Minibinder design against a Pleosporineae SGNH hydrolase-type esterase

The starting design is a 67-residue minibinder that lays three strands and a loop against an SGNH hydrolase-type esterase domain-containing protein from Pleosporineae.

Target sequence: MSEDSFLKELKQSSKFKQRSHDTHHNIHVPELALRLNLPNHETPSLPEPNPALDDPFSRSANLSNTSPIHIVYLGNSMLERLKTTGKDTNLGTLSNKANAFNAGCGGDKNENVLYRLEQGLYTLLKSSQESMATAPKTCDIALWILASGTNNLHAKHGFRHPDVASWKVLVETCLRIAPRSRVLACDVFYRKDVKDELVEAGNEMLRDVVREVNLDVEKRRAESGEEGGQESVVWVEARQKIDKGMLVDHVHLNEEGYRVWDEVLWEYVKEVVGVEEQDRGKDA

Starting design: MAIQVVKIVVLPMKGLGGSRVIIYYREKGSEEQKVAVFTVKDDEDLEEKIEEALRKLEREAEERLRQ

This is the structural model for those sequences.
């Protein structure tokens, strides 16, 4: 699928939601833009000339001098609450101006996450991956934590085809932004207001998408003569370890639930960040 | 002036339409770098929209200085 055709699909799969719009424009975009600290290139003629690149205050006041972004959390309140309930977990700490950017947004369905991507996260993140002119890099995405879909579950029918199709577009968007990255595709947890059998059926549908995407990636790599490698999308299950007693309401985890989920995910995340930190300490 | 512009970045959103504008700036008396981010449609005047945004940022920063 061409880039143009994909972007049309992204737009068609996107759906406005006021909270998603407000969170995107007021929280996610400002934080991301600051951390990216994008280079000044291909600037059209502007009414005010020249950023003060030689200005000492410009260099010293750059808030994006935090750790480079290697991991992006993408999804709904399950990830957003790593800033609150889960703030003291490894994942919560990592997204507090360290190697992760948290793009979780409460209440988001898959199509609302896609709306935020379409409204600017796609362009910002993809531009950061394609920037080779400046060093050091502020963003080099190795890993995505994708946790979306729980808000699409209907109490009587679970997922329908559009819910699964939009989730597939989410996975594909991650790989389009960062083709060499991995996506941790998180399962949907049991919840008090949806029958377990519907959650199970929904997770099987998402797992089928993971297999389909991995086959498509494998086929493209074989056609281009690239060596085979690791799976681009990893299906990660935590629902069997997260008991309904770990919920503070119908769906949201308490602190213990976040510790359990963090343990499961950290096994993948520590390979991205721990190896780099170990190498630095080893070379000292 | 109540703001100091650090740089202005314009990113065309190829395939999605419009251009993303990012203004990096600081307010007088603060070390904190801030951003203003907005989209300019393909049929809008980029320079005019940037000037409008800068005037708005200047007014908002002036109000904060009076506090």
């Amino acid at each position: 699928m061409s880039e143009d055709s994909f972007l049309k699909e992204l737009k068609q799969s996107s759906k406005f939601k006021q909270r998603s719009h407000d969170t995107h424009h007021n929280i996610h975009v400002p934080e991301l833009a600051l951390r990216l600290n994008l280079p000044n290139h291909e600037t059209p003629s502007l009414p005010e000339p020249n950023p003060a690149l030689d200005d000492p205050f410009s260099r010293s006041a750059n808030l994006s001098n935090t750790s480079p972004i290697h991991i992006v959390y993408l999804g709904n309140s399950m990830l957003e609450r790593l800033k609150t309930t889960g703030k003291d977990t490894n994942l919560g700490t990592l997204s507090n101006k360290a190697n992760a950017f948290n793009a979780g947004c409460g209440g988001d369905k898959n199509e609302n996450v896609l709306y935020r991507l379409e409204q600017g996260l796609y362009t910002l993140l993809k531009s950061s991956q394609e920037s080779m002119a400046t060093a050091p890099k502020t963003c080099d995405i190795a890993l995505w934590i994708l946790a979306s879909g729980t808000n699409n579950l209907h109490a009587k029918h679970g997922f329908r085809h559009p819910d699964v199709a939009s989730w597939k577009v989410l996975v594909e968007t991650c790989l389009r932004i960062a083709p060499r990255s991995r996506v941790l595709a998180c399962d949907v947890f049991y919840r008090k207001d949806v029958k377990d059998e519907l959650v199970e059926a929904g997770n099987e549908m998402l797992r089928d998408v993971v297999r389909e995407v991995n086959l498509d990636v494998e086929k493209r790599r074989a056609e281009s003569g690239e060596e085979g490698g690791q799976e681009s999308v990893v299906w990660v299950e935590a629902r069997q370890k997260i008991d309904k007693g770990m919920l503070v309401d119908h769906v949201h985890l308490n602190e213990e639930g976040y510790r359990v989920w963090d343990e499961v995910l950290w096994e993948y995340v520590k390979e991205v960040v721990g190896v780099e930190e170990q190498d630095r300490g080893k070379d000292a | 002036m109540a703001i100091q512009v650090v740089k202005i970045v314009v990113l065309p959103m190829k395939g999605l339409g419009g251009s993303r504008v990012i203004i990096y700036y600081r307010e007088k008396g603060s070390e904190e770098q801030k951003v203003a981010v907005f989209t300019v449609k393909d049929d809008e005047d980029l320079e005019e929209k940037i000037e409008e945004a800068l005037r708005k940022l200047e007014r908002e920063a002036e109000e904060r200085l009076r506090q």

Nothing here is measured in a lab: every structure and every outcome is a computed prediction.

On the binder's first strand, Lys7 hydrogen bonds to target Asn37 and Leu38, while Val9, Leu11 and Met13 cover a patch formed by target Leu38, Thr123 and Ser127. Loop residue Leu16 reaches target Leu7, Lys11 and Glu118. On the second strand, Arg20 and Tyr24 hydrogen bond to the target's backbone, and on the third, Val35 and Val37 lie along the target helix bearing Val29 and Ala33. Each round alters the incumbent, the best design so far, and changes are always named by binder position.

Round 1 pairs Gln4Arg with Gly15Phe, and the predicted verdict is greatly reduced binding. Arg4 on the first strand finds target Leu53, and Phe15 rests against target Leu7, which the loop glycine only grazed. Binder Leu16 loses Leu7, however, and binder Leu11 and Met13 both leave target Thr123. The ring may crowd the loop, though either change could be responsible.

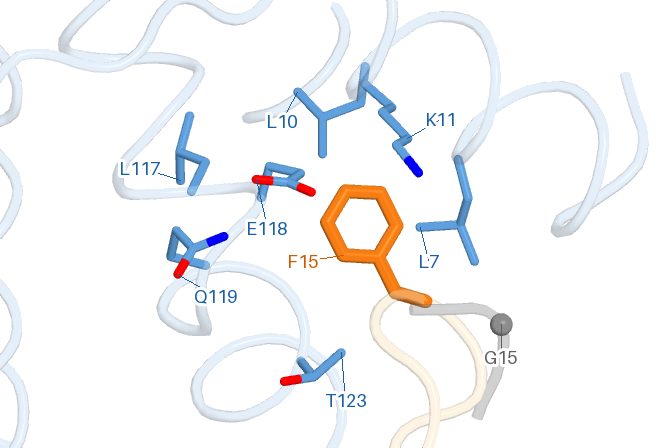
Gly15Phe near target Leu7, Lys11 and Glu118, with the old residue gray, the new one orange and target residues blue. Each close-up shows one of several predicted models, with close polar atoms joined by dashes; the description keeps to bonds found in a majority of the models.

In round 2, Gln4Arg alone is likely a wash. The glutamine had no stable partner, and the arginine merely brushes target Asn50. This points to Gly15Phe as the main cost in round 1. The starting design stays.

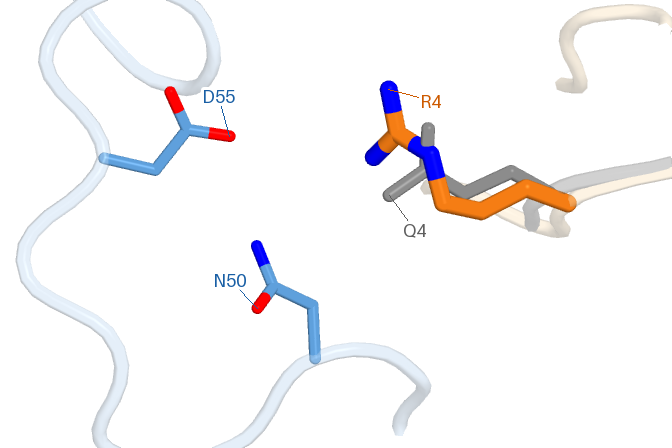
Gln4Arg with target Asn50 and Asp55.

Round 3 swaps Leu16Val and Glu47Asp into the incumbent, and together they are predicted to impair binding. Val16 trades leucine's contacts with target Leu7, Lys11 and Glu118 for Gln119, while Asp47 on the binder's helix only skims target Pro47. The binder shifts and loses its contacts from Leu11 and Met13 to target Thr123. Valine's shorter reach is a plausible but untested cause.

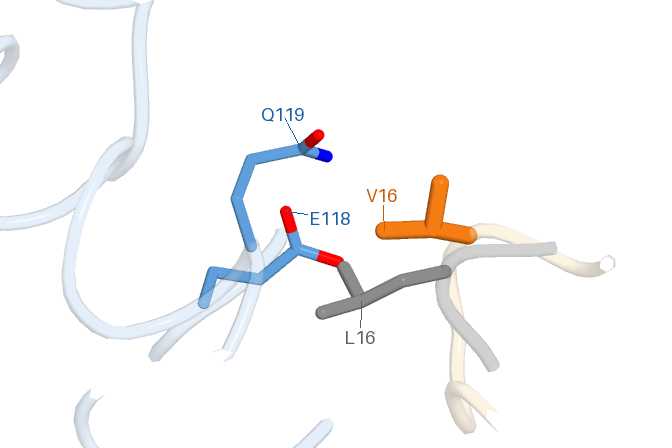
Leu16Val with target Glu118 and Gln119, the old binder laid onto the new pose.

The computed verdict on Met13Gln, in round 4, is much improved binding. Glutamine keeps methionine's contact with target Thr123 and adds a hydrogen bond to it, an amide being a natural partner for threonine. Further along the strand, binder Lys7 gains a salt bridge to target Asp54, although binder Leu11 loses target Leu38. This design becomes the incumbent.

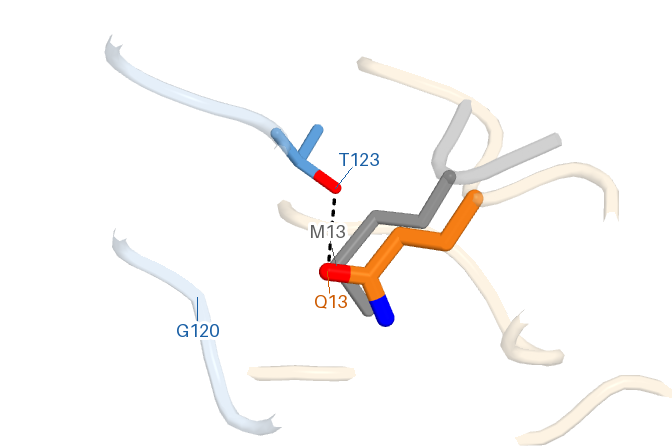
Met13Gln with target Gly120 and Thr123.

Round 5, Leu16Val with Val37Tyr, is likely a major setback. The variant has no reliable modelled placement, so there are no new contacts to read. It shortens the loop side chain that reached target Leu7 and Glu118 and puts a large ring where valine met target Val29. Either could disturb the fit.

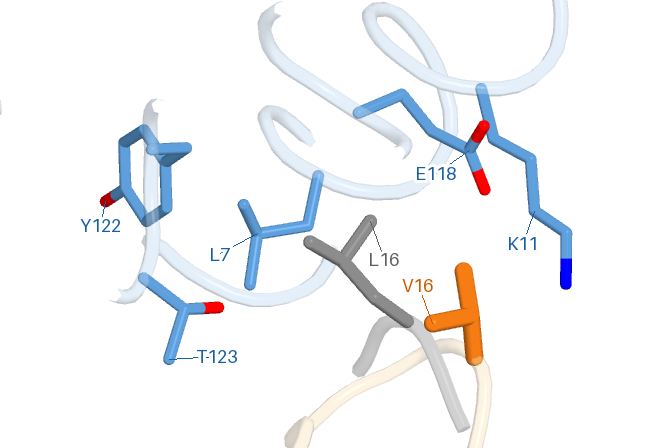
Leu16Val with target Leu7, Lys11 and Glu118, the variant laid onto the earlier design's pose.

Introduced together in round 6, Leu11Val and Tyr24Phe sharply impair predicted binding. Val11 makes only faint contact with target Thr123 and Ser127, where leucine sat firmly. Phe24 still meets target Ala33 but, lacking a hydroxyl, gives up the hydrogen bonds to the backbone of Ala33 and Leu38. The binder settles differently, and the two losses cannot be weighed separately.

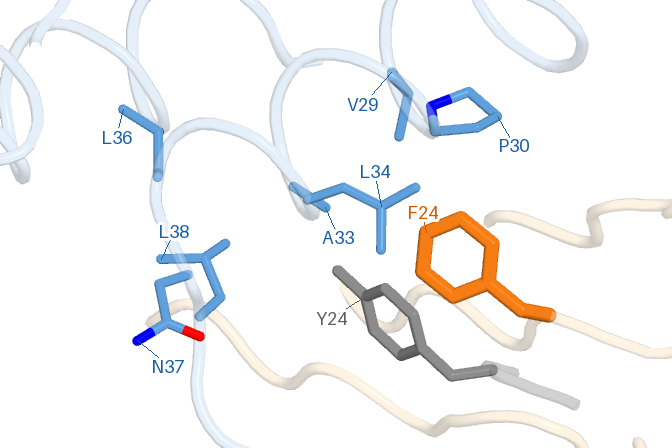
Tyr24Phe with target Pro30, Ala33, Asn37 and Leu38.

For round 7, Leu16His with Leu46Val, the predicted verdict is far weaker binding. No dependable complex emerges. Binder Leu46, in the helix, had only grazed target Pro44, so suspicion falls more on the polar ring replacing Leu16 beside target Leu7. The helix change could still matter through the binder's own fold.

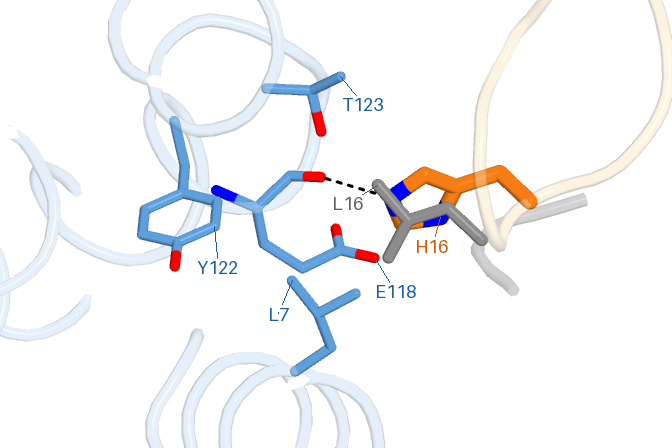
Leu16His with target Leu7, Glu118, Tyr122 and Thr123.

Gln4Glu, in round 8, is likely to make no difference. Both side chains just brush target Leu53. Position 4 has now taken either charge with little effect, as suits a site at the interface's edge. The incumbent is unchanged.

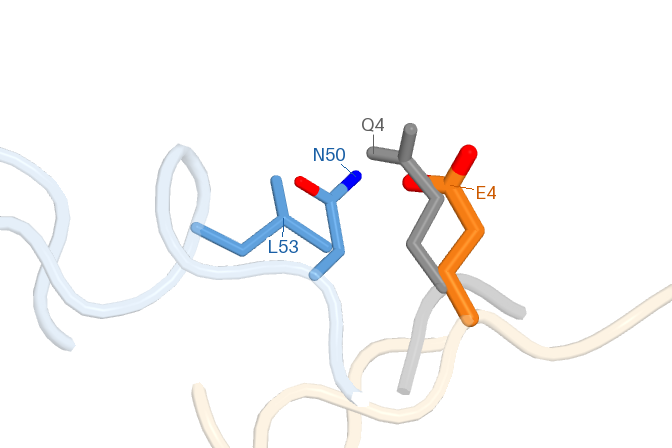
Gln4Glu with target Asn50 and Leu53.

Swapped in for round 9, Tyr24Ile is predicted to impair binding severely. The binder can no longer be placed with confidence. Isoleucine offers neither the ring that lay against target Ala33 and Asn37 nor the hydroxyl that could reach the target's backbone. Together with round 6, this suggests that hydrophobic bulk alone is insufficient here.

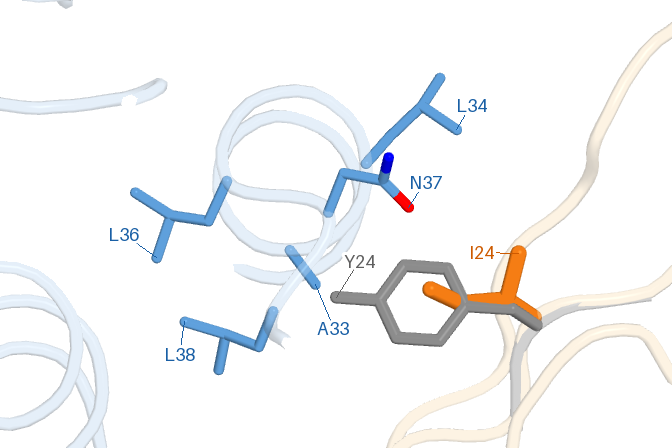
Tyr24Ile with target Ala33, Asn37 and Leu38, the variant laid onto the earlier design's pose.

Round 10 combines Gln13Asp and Lys14Glu, and the computed verdict is greatly reduced binding. The placement is again uncertain. Aspartate may be too short to keep glutamine's hydrogen bond to target Thr123. Loop residue Lys14 only skimmed target Leu7, but the pair brings negative charge near target Glu118, so repulsion is another possibility.

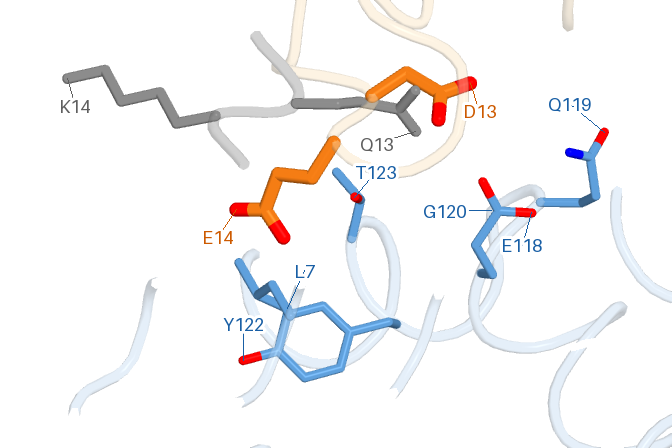
Gln13Asp and Lys14Glu with target Leu7, Glu118 and Thr123, the variant laid onto the earlier design's pose.

In round 11, Leu11Ala is likely a large setback. It yields no trustworthy bound structure. A methyl group probably cannot fill the space leucine occupied against target Thr123 and Ser127, a reading consistent with valine's faint contacts in round 6.

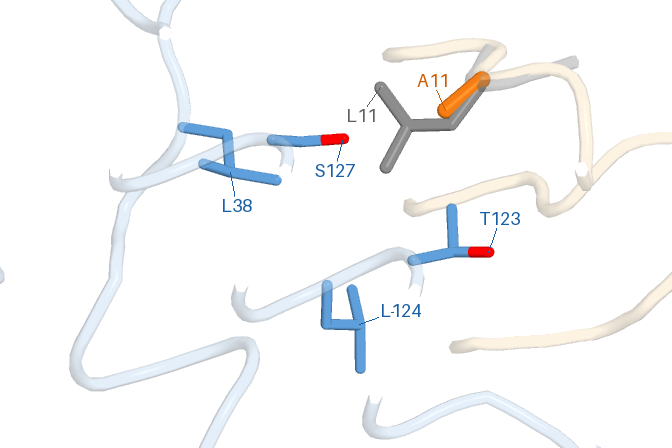
Leu11Ala with target Leu38, Thr123, Leu124 and Ser127, the variant laid onto the earlier design's pose.

Placed in the incumbent for round 12, Gln33Leu strongly impairs modelled binding. In the incumbent, this loop glutamine lies against target Leu34 and hydrogen bonds to target Asn37. Leucine keeps only the first contact, the binder shifts, and its first strand loses contacts with target Asn50 and Asp54. The amide seems to help hold the binder in register.

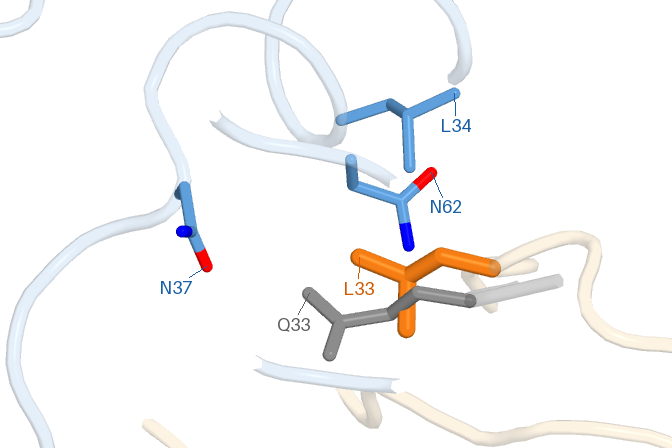
Gln33Leu with target Leu34, Asn37 and Asn62.

The predicted verdict on Leu16Val alone, in round 13, is much weaker binding. No convincing placement is found. This change is therefore enough to account for round 5, leaving Val37Tyr unjudged. Shorter and branched close to the backbone, valine probably cannot span target Leu7 and Glu118 as leucine does.

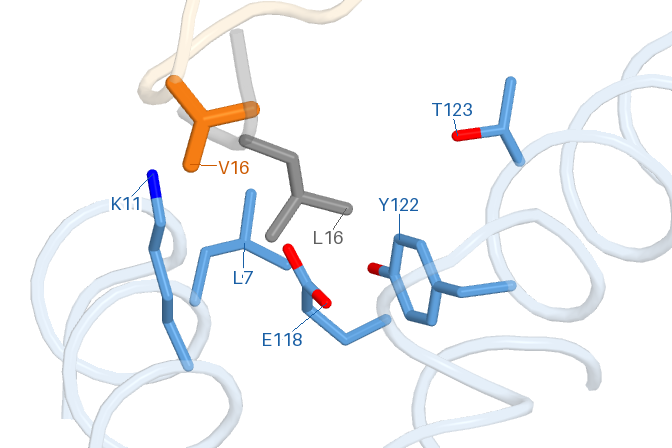
Leu16Val with target Leu7, Lys11 and Glu118, the variant laid onto the earlier design's pose.

Val37Ile, in round 14, is likely a setback. Both residues sit against target Val29, and the only difference elsewhere is an added backbone hydrogen bond between binder Val6 and target Asn50. The contacts do not explain the decline.

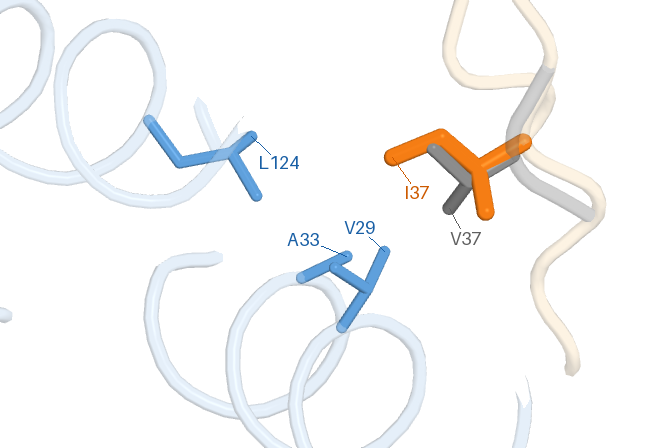
Val37Ile with target Val29, Ala33 and Leu124.

Round 15 swaps in Gln4Arg and Arg20Met, which together greatly boost predicted binding. Met20 gives up arginine's hydrogen bond to the backbone of target Gln119 and instead nestles against Gly120, Thr123 and Leu124, a largely nonpolar surface suited to a flexible, uncharged chain. Binder Leu16 gains target Tyr122, while the first strand lets go of target Leu53 and Asp54. Arg4 has no stable partner and was neutral in round 2, so methionine is the likelier source, though it is not tested alone. Both changes enter the incumbent.

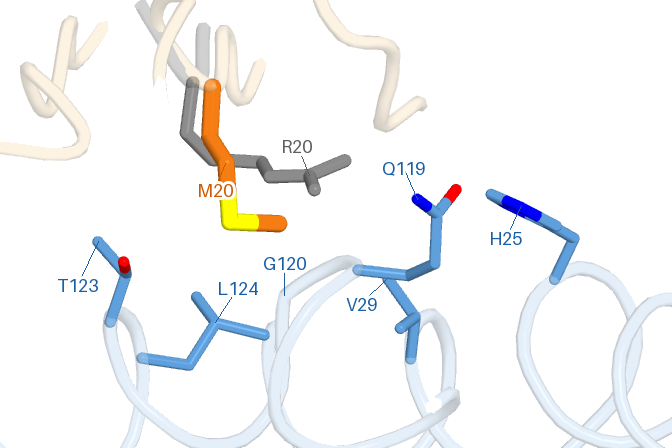
Arg20Met with target Gln119, Gly120, Thr123 and Leu124.

The computed verdict on Glu47Arg, in round 16, is essentially unchanged binding. Either side chain only grazes target Ser45 and Leu46, so the reversed charge appears to have little to act on. Binder Leu16 loses its backbone hydrogen bond to target Lys11 without evident cost. The change is not kept.

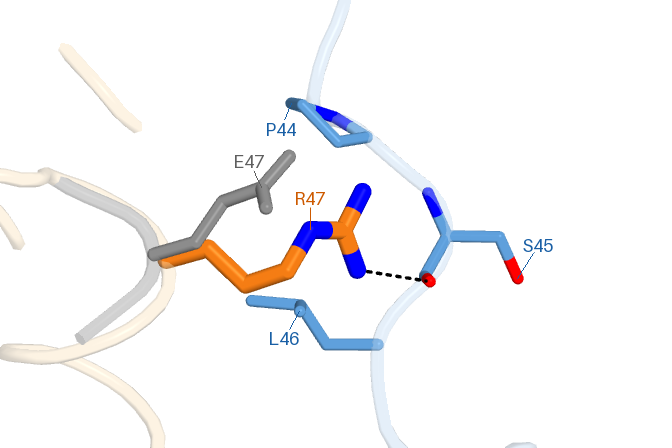
Glu47Arg with target Pro44, Ser45 and Leu46.

Round 17, Ile22Lys, is likely a severe setback. On the second strand, isoleucine lightly touched target Ala33, Leu38 and Leu124. Lysine still brushes Ala33 and Leu124, but the binder moves, losing the bonds from its Lys7 to the target backbone and the contact between its Val9 and target Leu38. Burying a charge among nonpolar groups is the probable cost.

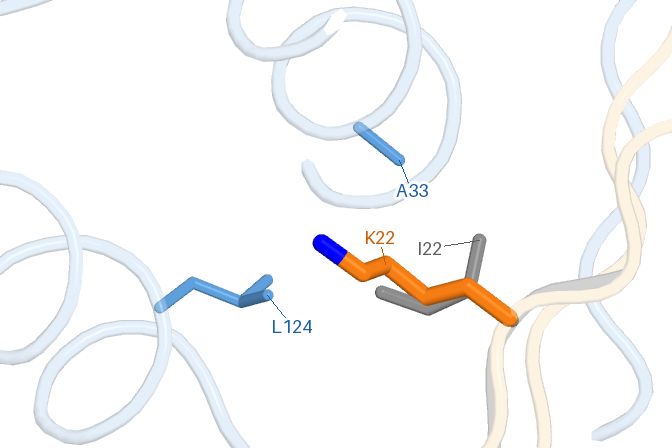
Ile22Lys with target Ala33 and Leu124, the old binder laid onto the new pose.

The best design overall is the one from round 15, carrying Gln4Arg, Met13Gln and Arg20Met. It has a confidently modelled interface and far better predicted binding than the start.

Final design: MAIRVVKIVVLPQKGLGGSMVIIYYREKGSEEQKVAVFTVKDDEDLEEKIEEALRKLEREAEERLRQ

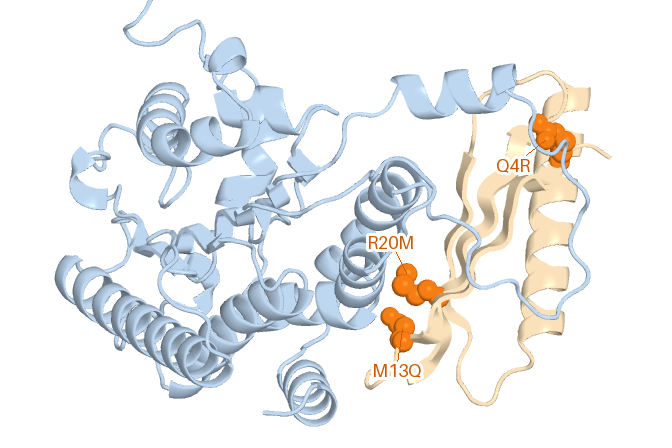
The whole final complex, with the target pale blue, the binder pale orange and side chains that differ from the start as orange spheres.

The predictions favor a binder that surrounds target Thr123, with a full-length leucine at position 11, a hydrogen-bonding glutamine at 13 and, probably, a flexible nonpolar methionine at 20. They favor leucine at 16 to reach target Leu7, Glu118 and Tyr122. Around target Asn37 and Leu38 they favor hydrogen-bonding side chains, namely Tyr24 and Gln33, supported by Lys7, which is never varied. Position 22 does better with nonpolar isoleucine than with lysine, and 37 with valine than with isoleucine.

Positions 4 and 47 tolerate either charge. The predictions argue against shortening the leucines at 11 or 16, removing the polar groups at 24 or 33, and putting a charge at 22. Less certainly, because they come from paired changes, they also discourage a bulky ring at 15 and acidic residues at 13 and 14.